The target is the bacterial chromosome partition protein Smc.

Target sequence: MNDTRRKAIAAHLEALSELRSRLESFRDELDDLRTEESDAFEAMPESLQASERGQASEEAASKLEDASSELDDAISAIESAESGLEDAQA

Starting binder: MDEEERESAYFIRRILERIERAFKKLFSIKNLGRNPKAAFFLRKRLAKSVVMVLKDTPLPEEFKKEFAERFEELDRELEEEFEEFLEE

In silico complex, binder last:
Amino acid sequence: MNDTRRKAIAAHLEALSELRSRLESFRDELDDLRTEESDAFEAMPESLQASERGQASEEAASKLEDASSELDDAISAIESAESGLEDAQA
Amino acid sequence: MDEEERESAYFIRRILERIERAFKKLFSIKNLGRNPKAAFFLRKRLAKSVVMVLKDTPLPEEFKKEFAERFEELDRELEEEFEEFLEE
Repeated sequence: MNDTRRKAIAAHLEALSELRSRLESFRDELDDLRTEESDAFEAMPESLQASERGQASEEAASKLEDASSELDDAISAIESAESGLEDAQA
Repeated sequence: MDEEERESAYFIRRILERIERAFKKLFSIKNLGRNPKAAFFLRKRLAKSVVMVLKDTPLPEEFKKEFAERFEELDRELEEEFEEFLEE
């Protein structure tokens, strides 16, 4: 492996680390939004929960959870890629 | 580009595609939750963060173009939807 290749792989590793850090922050913010929506739904009277408005609120929480889960999967994939590139640098 | 550079670029591609899927799940929402502005701006910041990281990464120009265009299109569609939401 020459110096040019080492520098490119190191830059890719640095990019992965930056993405992971940003995704972790975004995932946490999404989960906060999900929690707010879920808490609001649970605080509704049962009649409101059953209404079209209540069902839309519950669906929003579910979709926020789905997006947060996708970010978790991306974060895990980044961690695996970082480990693999670190091993390749040995 | 050698095989190791191509392999690490492949990892980055896979990750960008996962981020894009997360984006699309948020994009599909008529229900942005109780804080639609917060969710909208979070999606926009995510798109900009991806483009910023790609700009500084030594990747093939074709790769950078491909993903910059994909995330810029998502951002544009999101902005149009949000402007319509604010009007009505």

All structures and binding effects here are computed, and none has been tested experimentally.

## Step 1

Q: Binder R18 touches target A74 and A77, binder L46 meets target F26, and binder P58 contacts target A11 and H12. How do the binder mutations R18F, L46F and P58K fare?

A: Predicted affinity decreases, so the start remains the running best. Both phenylalanines add contacts, but binder K58 and S8 lose hydrogen bonds to target H12, which may outweigh those gains.

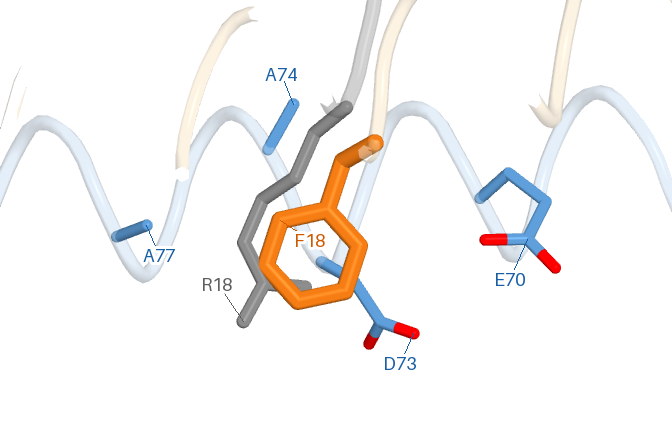
R18F, with the old side chain gray, the new orange, and target E70, D73, A74 and A77 blue. Throughout, dashed lines are the polar contacts of just the one model drawn; the description keeps to bonds found in a majority of the models.

## Step 2

Q: Binder A39 grazes target L33, and binder L46 meets target F26. What do A39L and L46F do?

A: They score below the start and are dropped. Binder L39 settles against target L33 and binder F46 adds target L23, so the contacts leave the decline unexplained.

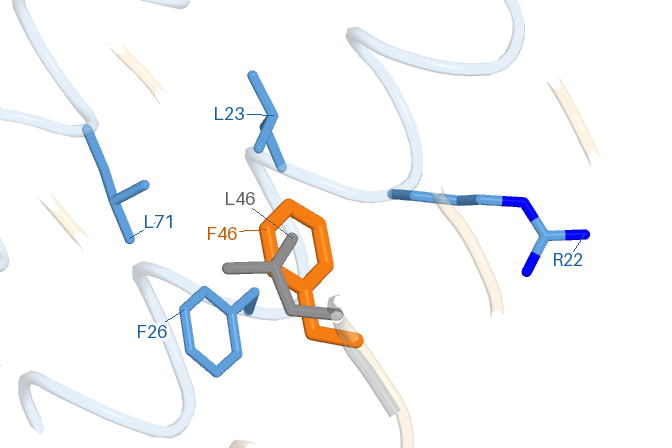
L46F beside target L23, F26 and L71.

## Step 3

Q: Binder N31 and G33 only brush the target, while binder V53 touches target A15, E18 and L19. What follows from N31Y, G33K and V53W?

A: Predicted binding is improved, and all three carry forward. Binder Y31 has no stable contact, K33 approaches the like-charged target R53, and binder W53 hydrogen-bonds to target A15's backbone. Tryptophan, with its broad ring and NH donor, is the likeliest contributor, though it is not tested alone.

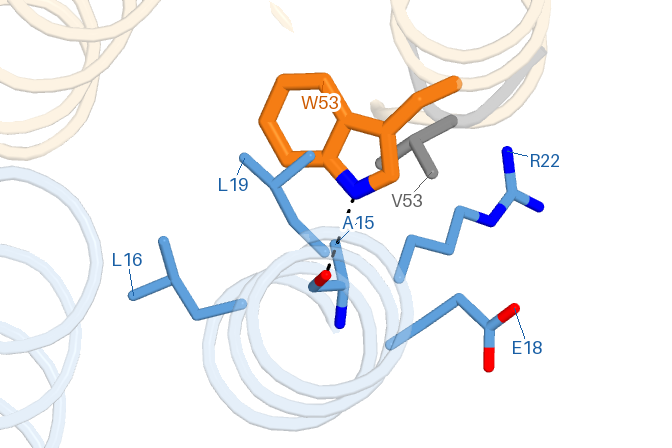
V53W beside target A15, E18, L19 and R22.

## Step 4

Q: Binder S28 touches target K63, while binder W53 and P58 hydrogen-bond to target A15 and H12, respectively. How do S28K, W53V and P58T compare?

A: They score far below the running best and are discarded. Both hydrogen bonds vanish and binder K28 only skims target K63. Losing the tryptophan plausibly accounts for part of the drop.

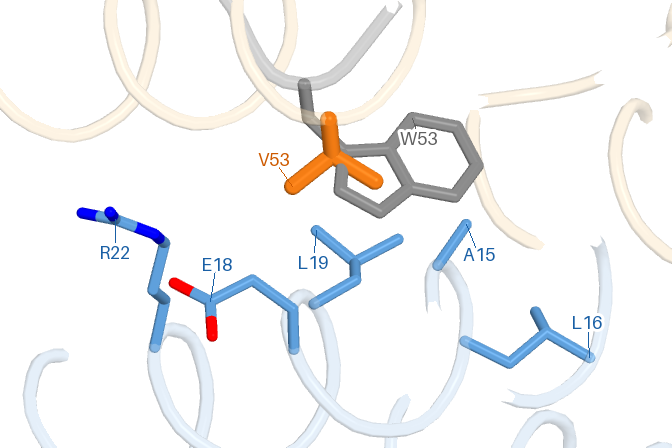
W53V beside target A15, E18 and L19.

## Step 5

Q: Binder E4 and S8 hydrogen-bond to target H12, and binder K33 lies against target R53. What happens with E4L, S8I and K33G?

A: Predicted affinity increases, giving a new running best. Binder L4 and I8 rest on target I9 and H12, and binder G33 gains a backbone hydrogen bond with target E37. Nonpolar packing and relief of charge repulsion may both help.

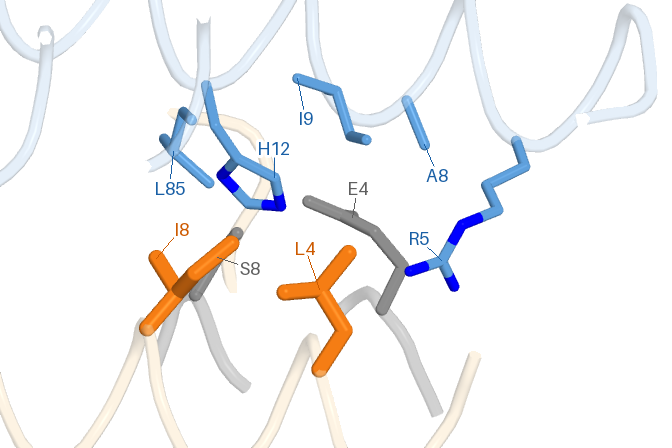
E4L and S8I beside target R5, I9, H12 and L85.

## Step 6

Q: Binder I8 and I19 touch target H12 and L23, respectively, and binder R45 salt-bridges target E29. What do I8L, I19Y and R45Y bring?

A: The set is computed to be unfavorable and is dropped. Binder L8 and Y19 gain contacts, but Y45 disengages. The lost salt bridge is one plausible cost.

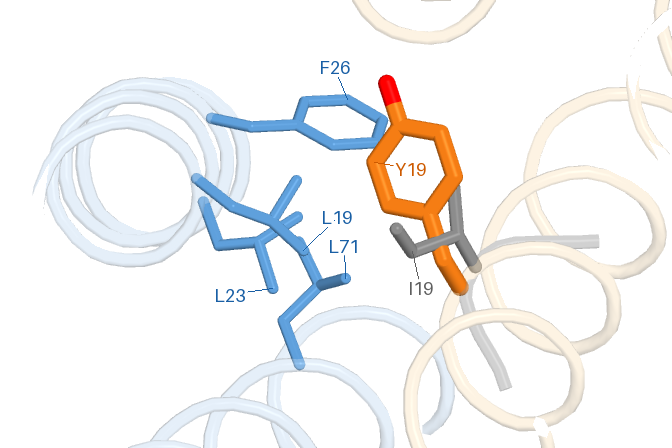
I19Y beside target L23, F26 and L71.

## Step 7

Q: Binder I15 sits against target A74 and I78, and binder S28 against target K63. How do I15Y and S28V fare?

A: Predicted binding is greatly reduced, and neither is kept. Binder V28 retains its contact, while Y15 reaches target L16 and A81 and hydrogen-bonds to target A77's backbone. The contacts offer no clear cause, though tyrosine may be too bulky for this nonpolar site.

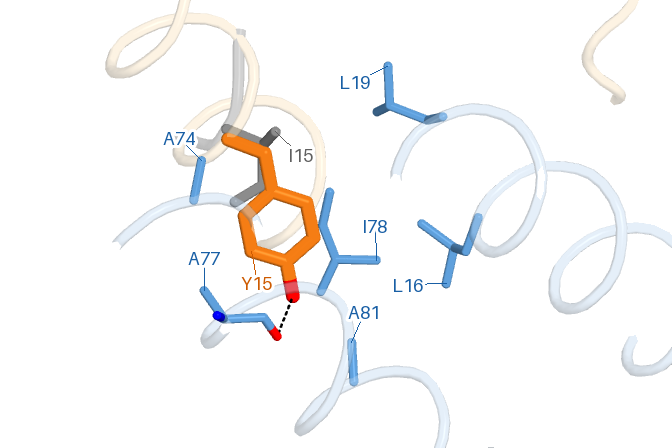
I15Y among target L16, A77, I78 and A81.

## Step 8

Q: Binder R18 salt-bridges target E70 and D73, binder W53 covers target A15, E18, L19 and R22, and binder P58 touches target A11 and H12. What about R18K, W53L and P58I?

A: Predicted affinity decreases sharply, so the running best stands. Binder K18 forms neither bridge, L53 keeps only target L19, and binder I58 disengages. Any of these losses could contribute.

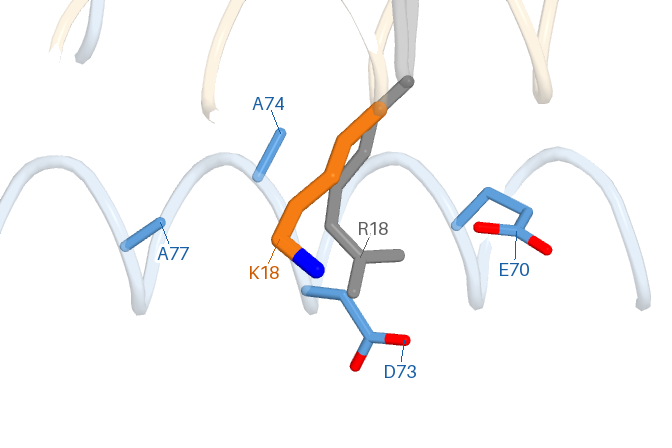
R18K beside target E70, D73, A74 and A77.

## Step 9

Q: Binder F11 contacts target L16, A77, I78 and A81, and binder L26 contacts target L30 and A67. What do F11W and L26D do?

A: Predicted binding is essentially unchanged, and neither is adopted. Binder W11 lies against target A81 and L85, while binder D26 loses leucine's contacts. Both positions may be tolerant, or the effects may cancel.

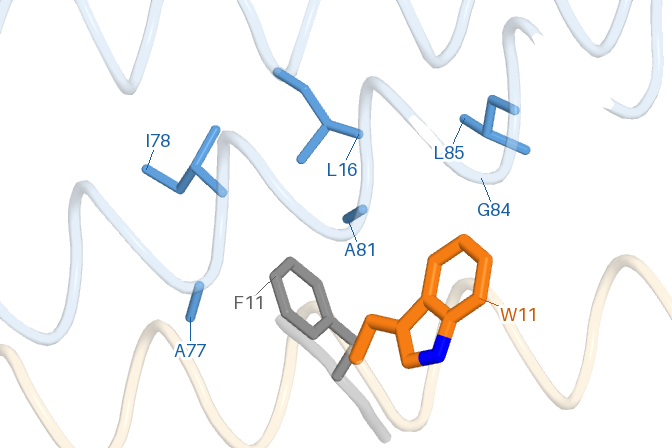
F11W beside target L16, I78, A81 and L85.

## Step 10

Q: Binder R45 pairs with target E29, and binder W53 hydrogen-bonds to target A15. Where do R45Y and W53R land?

A: They score far below the running best and are rejected. Binder Y45 again disengages, while R53 leaves target A15 for target R22 and E29. This suggests that the binder shifts without its original anchors.

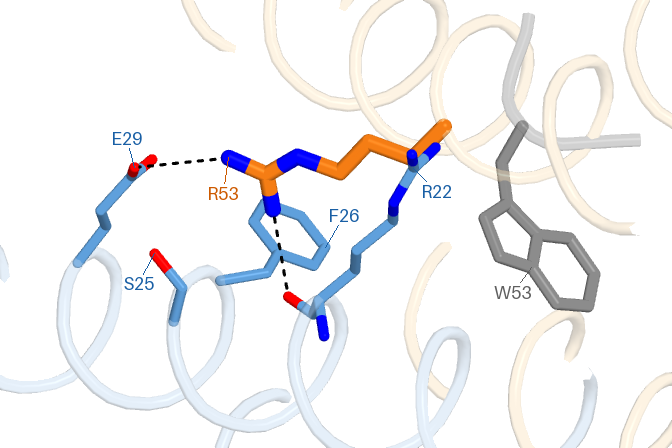
W53R near target R22, F26 and E29, with the old binder overlaid on the new pose.

## Step 11

Q: Binder K25 touches target D66 and A67, and binder T57 grazes target A15. What follows from K25D and T57V?

A: Predicted affinity holds about level, and the running best stays. Binder D25 sits near the like-charged target D66 and E70, and binder V57 remains peripheral. Solvent may soften the repulsion.

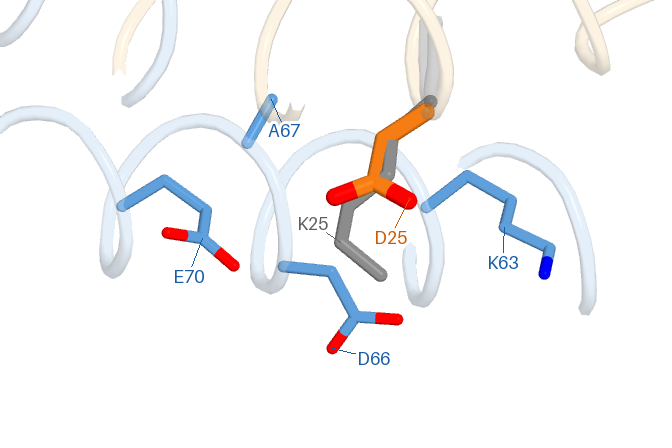
K25D beside target D66, A67 and E70.

## Step 12

Q: Binder Y31 now touches target A56 and S57, and binder W53 spans target A15, E18, L19 and R22. How do Y31I and W53I fare?

A: The pair is computed to be strongly unfavorable and is dropped. Binder I31 makes little contact, and I53 retains only target R22. Every replacement of binder W53 accompanies a large decline, suggesting that its ring matters, although other mutations always come along.

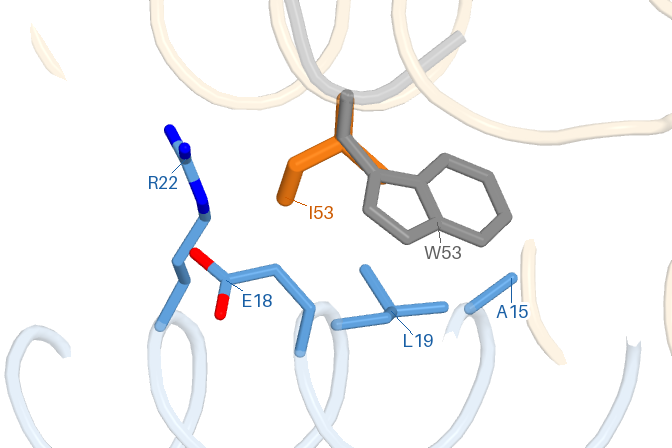
W53I beside target A15, E18, L19 and R22.

## Step 13

Q: Binder I15 meets target A74 and I78, binder S28 touches target K63, and binder S49 hydrogen-bonds to target R22. What do I15M, S28E and S49Q bring?

A: Predicted binding is reduced, so none is kept. Binder M15 adds contacts and E28 salt-bridges target K63, but binder Q49 loses serine's hydrogen bonds. Glutamine may be too long for that spot.

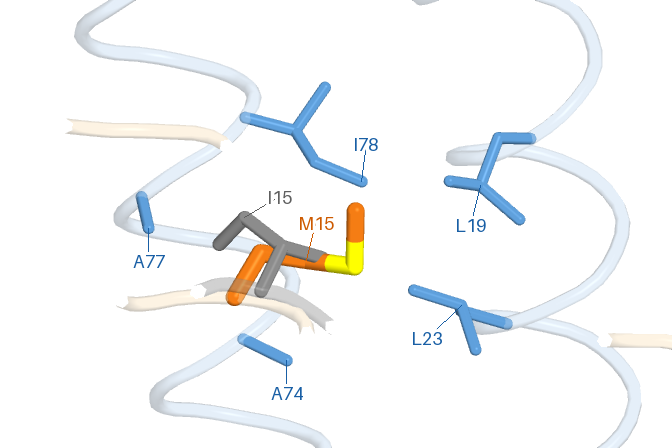
I15M among target L19, L23, A74 and I78.

## Step 14

Q: Binder I15 touches target A74 and I78, binder K25 target D66 and A67, and binder A38 target L33. What about I15L, K25I and A38G?

A: The design scores about level with the running best, which stays. Binder L15 adds target L19, binder I25 adds target K63, and binder G38 loses contact. Leucine seems an acceptable aliphatic substitute at position 15.

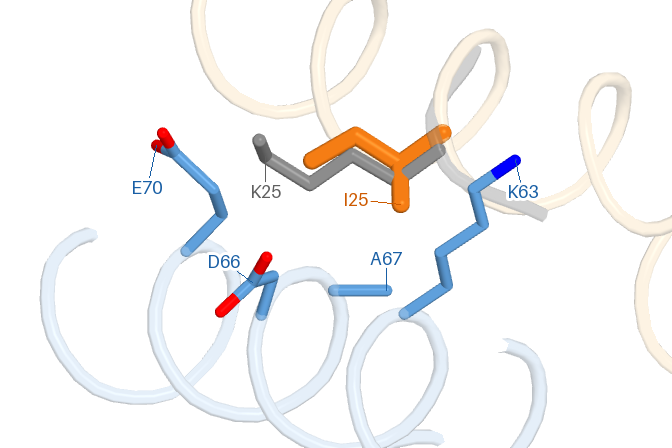
K25I beside target K63, D66 and A67.

## Step 15

Q: Binder L4 touches target I9, binder K25 target D66 and A67, and binder R34 target E36 and A40. What happens with L4V, K25Q and R34G?

A: Predicted binding is about unchanged, and none carries forward. Binder V4 loosens, Q25 keeps lysine's contacts, and G34 gains a backbone hydrogen bond with target E37. These positions appear permissive.

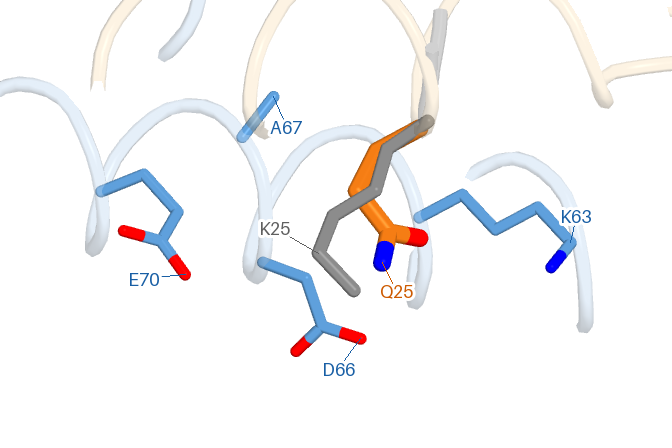
K25Q beside target D66, A67 and E70.

## Step 16

Q: Binder F23 has no lasting target contact, and binder A38 touches target L33. How do F23L and A38R fare?

A: Predicted affinity increases, and both are kept. Binder R38 preserves the contact and salt-bridges target E36. That pairing probably helps, though binder L23, still off the interface, could act indirectly.

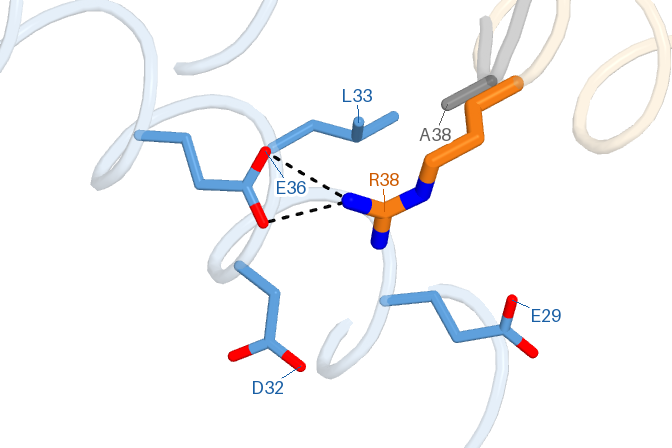
A38R beside target E29, D32, L33 and E36.

## The resulting design

The overall best carries E4L, S8I, F23L, N31Y, A38R and V53W, and its predicted binding is far better than the start's.

Final binder: MDELEREIAYFIRRILERIERALKKLFSIKYLGRNPKRAFFLRKRLAKSVVMWLKDTPLPEEFKKEFAERFEELDRELEEEFEEFLEE

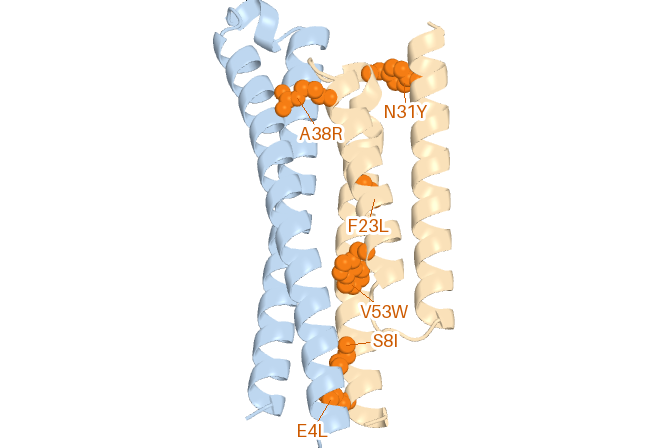
The final complex, with the target pale blue, the binder pale orange, and side chains that differ from the start as orange spheres.

## What the predictions favor

The predictions favor nonpolar side chains along the binder's first helix, at positions 4, 8, 12, 15 and 19, facing target I9, H12, L16, I78 and L23. On the second helix, binder L42 and L46 cover target F26, and tryptophan at 53 is the best-supported anchor, against target A15 and L19.

Around this core, the models favor binder arginines facing target acids: 18 with E70 and D73, 38 with E36, and 45 with E29. They also retain binder S49 beside target R22 and binder P58 beside target H12. Binder position 25 appears tolerant.

Because the mutations come in groups, the warnings are inferences: avoid replacing binder W53, putting tyrosine at 15, giving up the contacts of R18, R45, S49 or P58, or placing a positive charge at 33 next to target R53.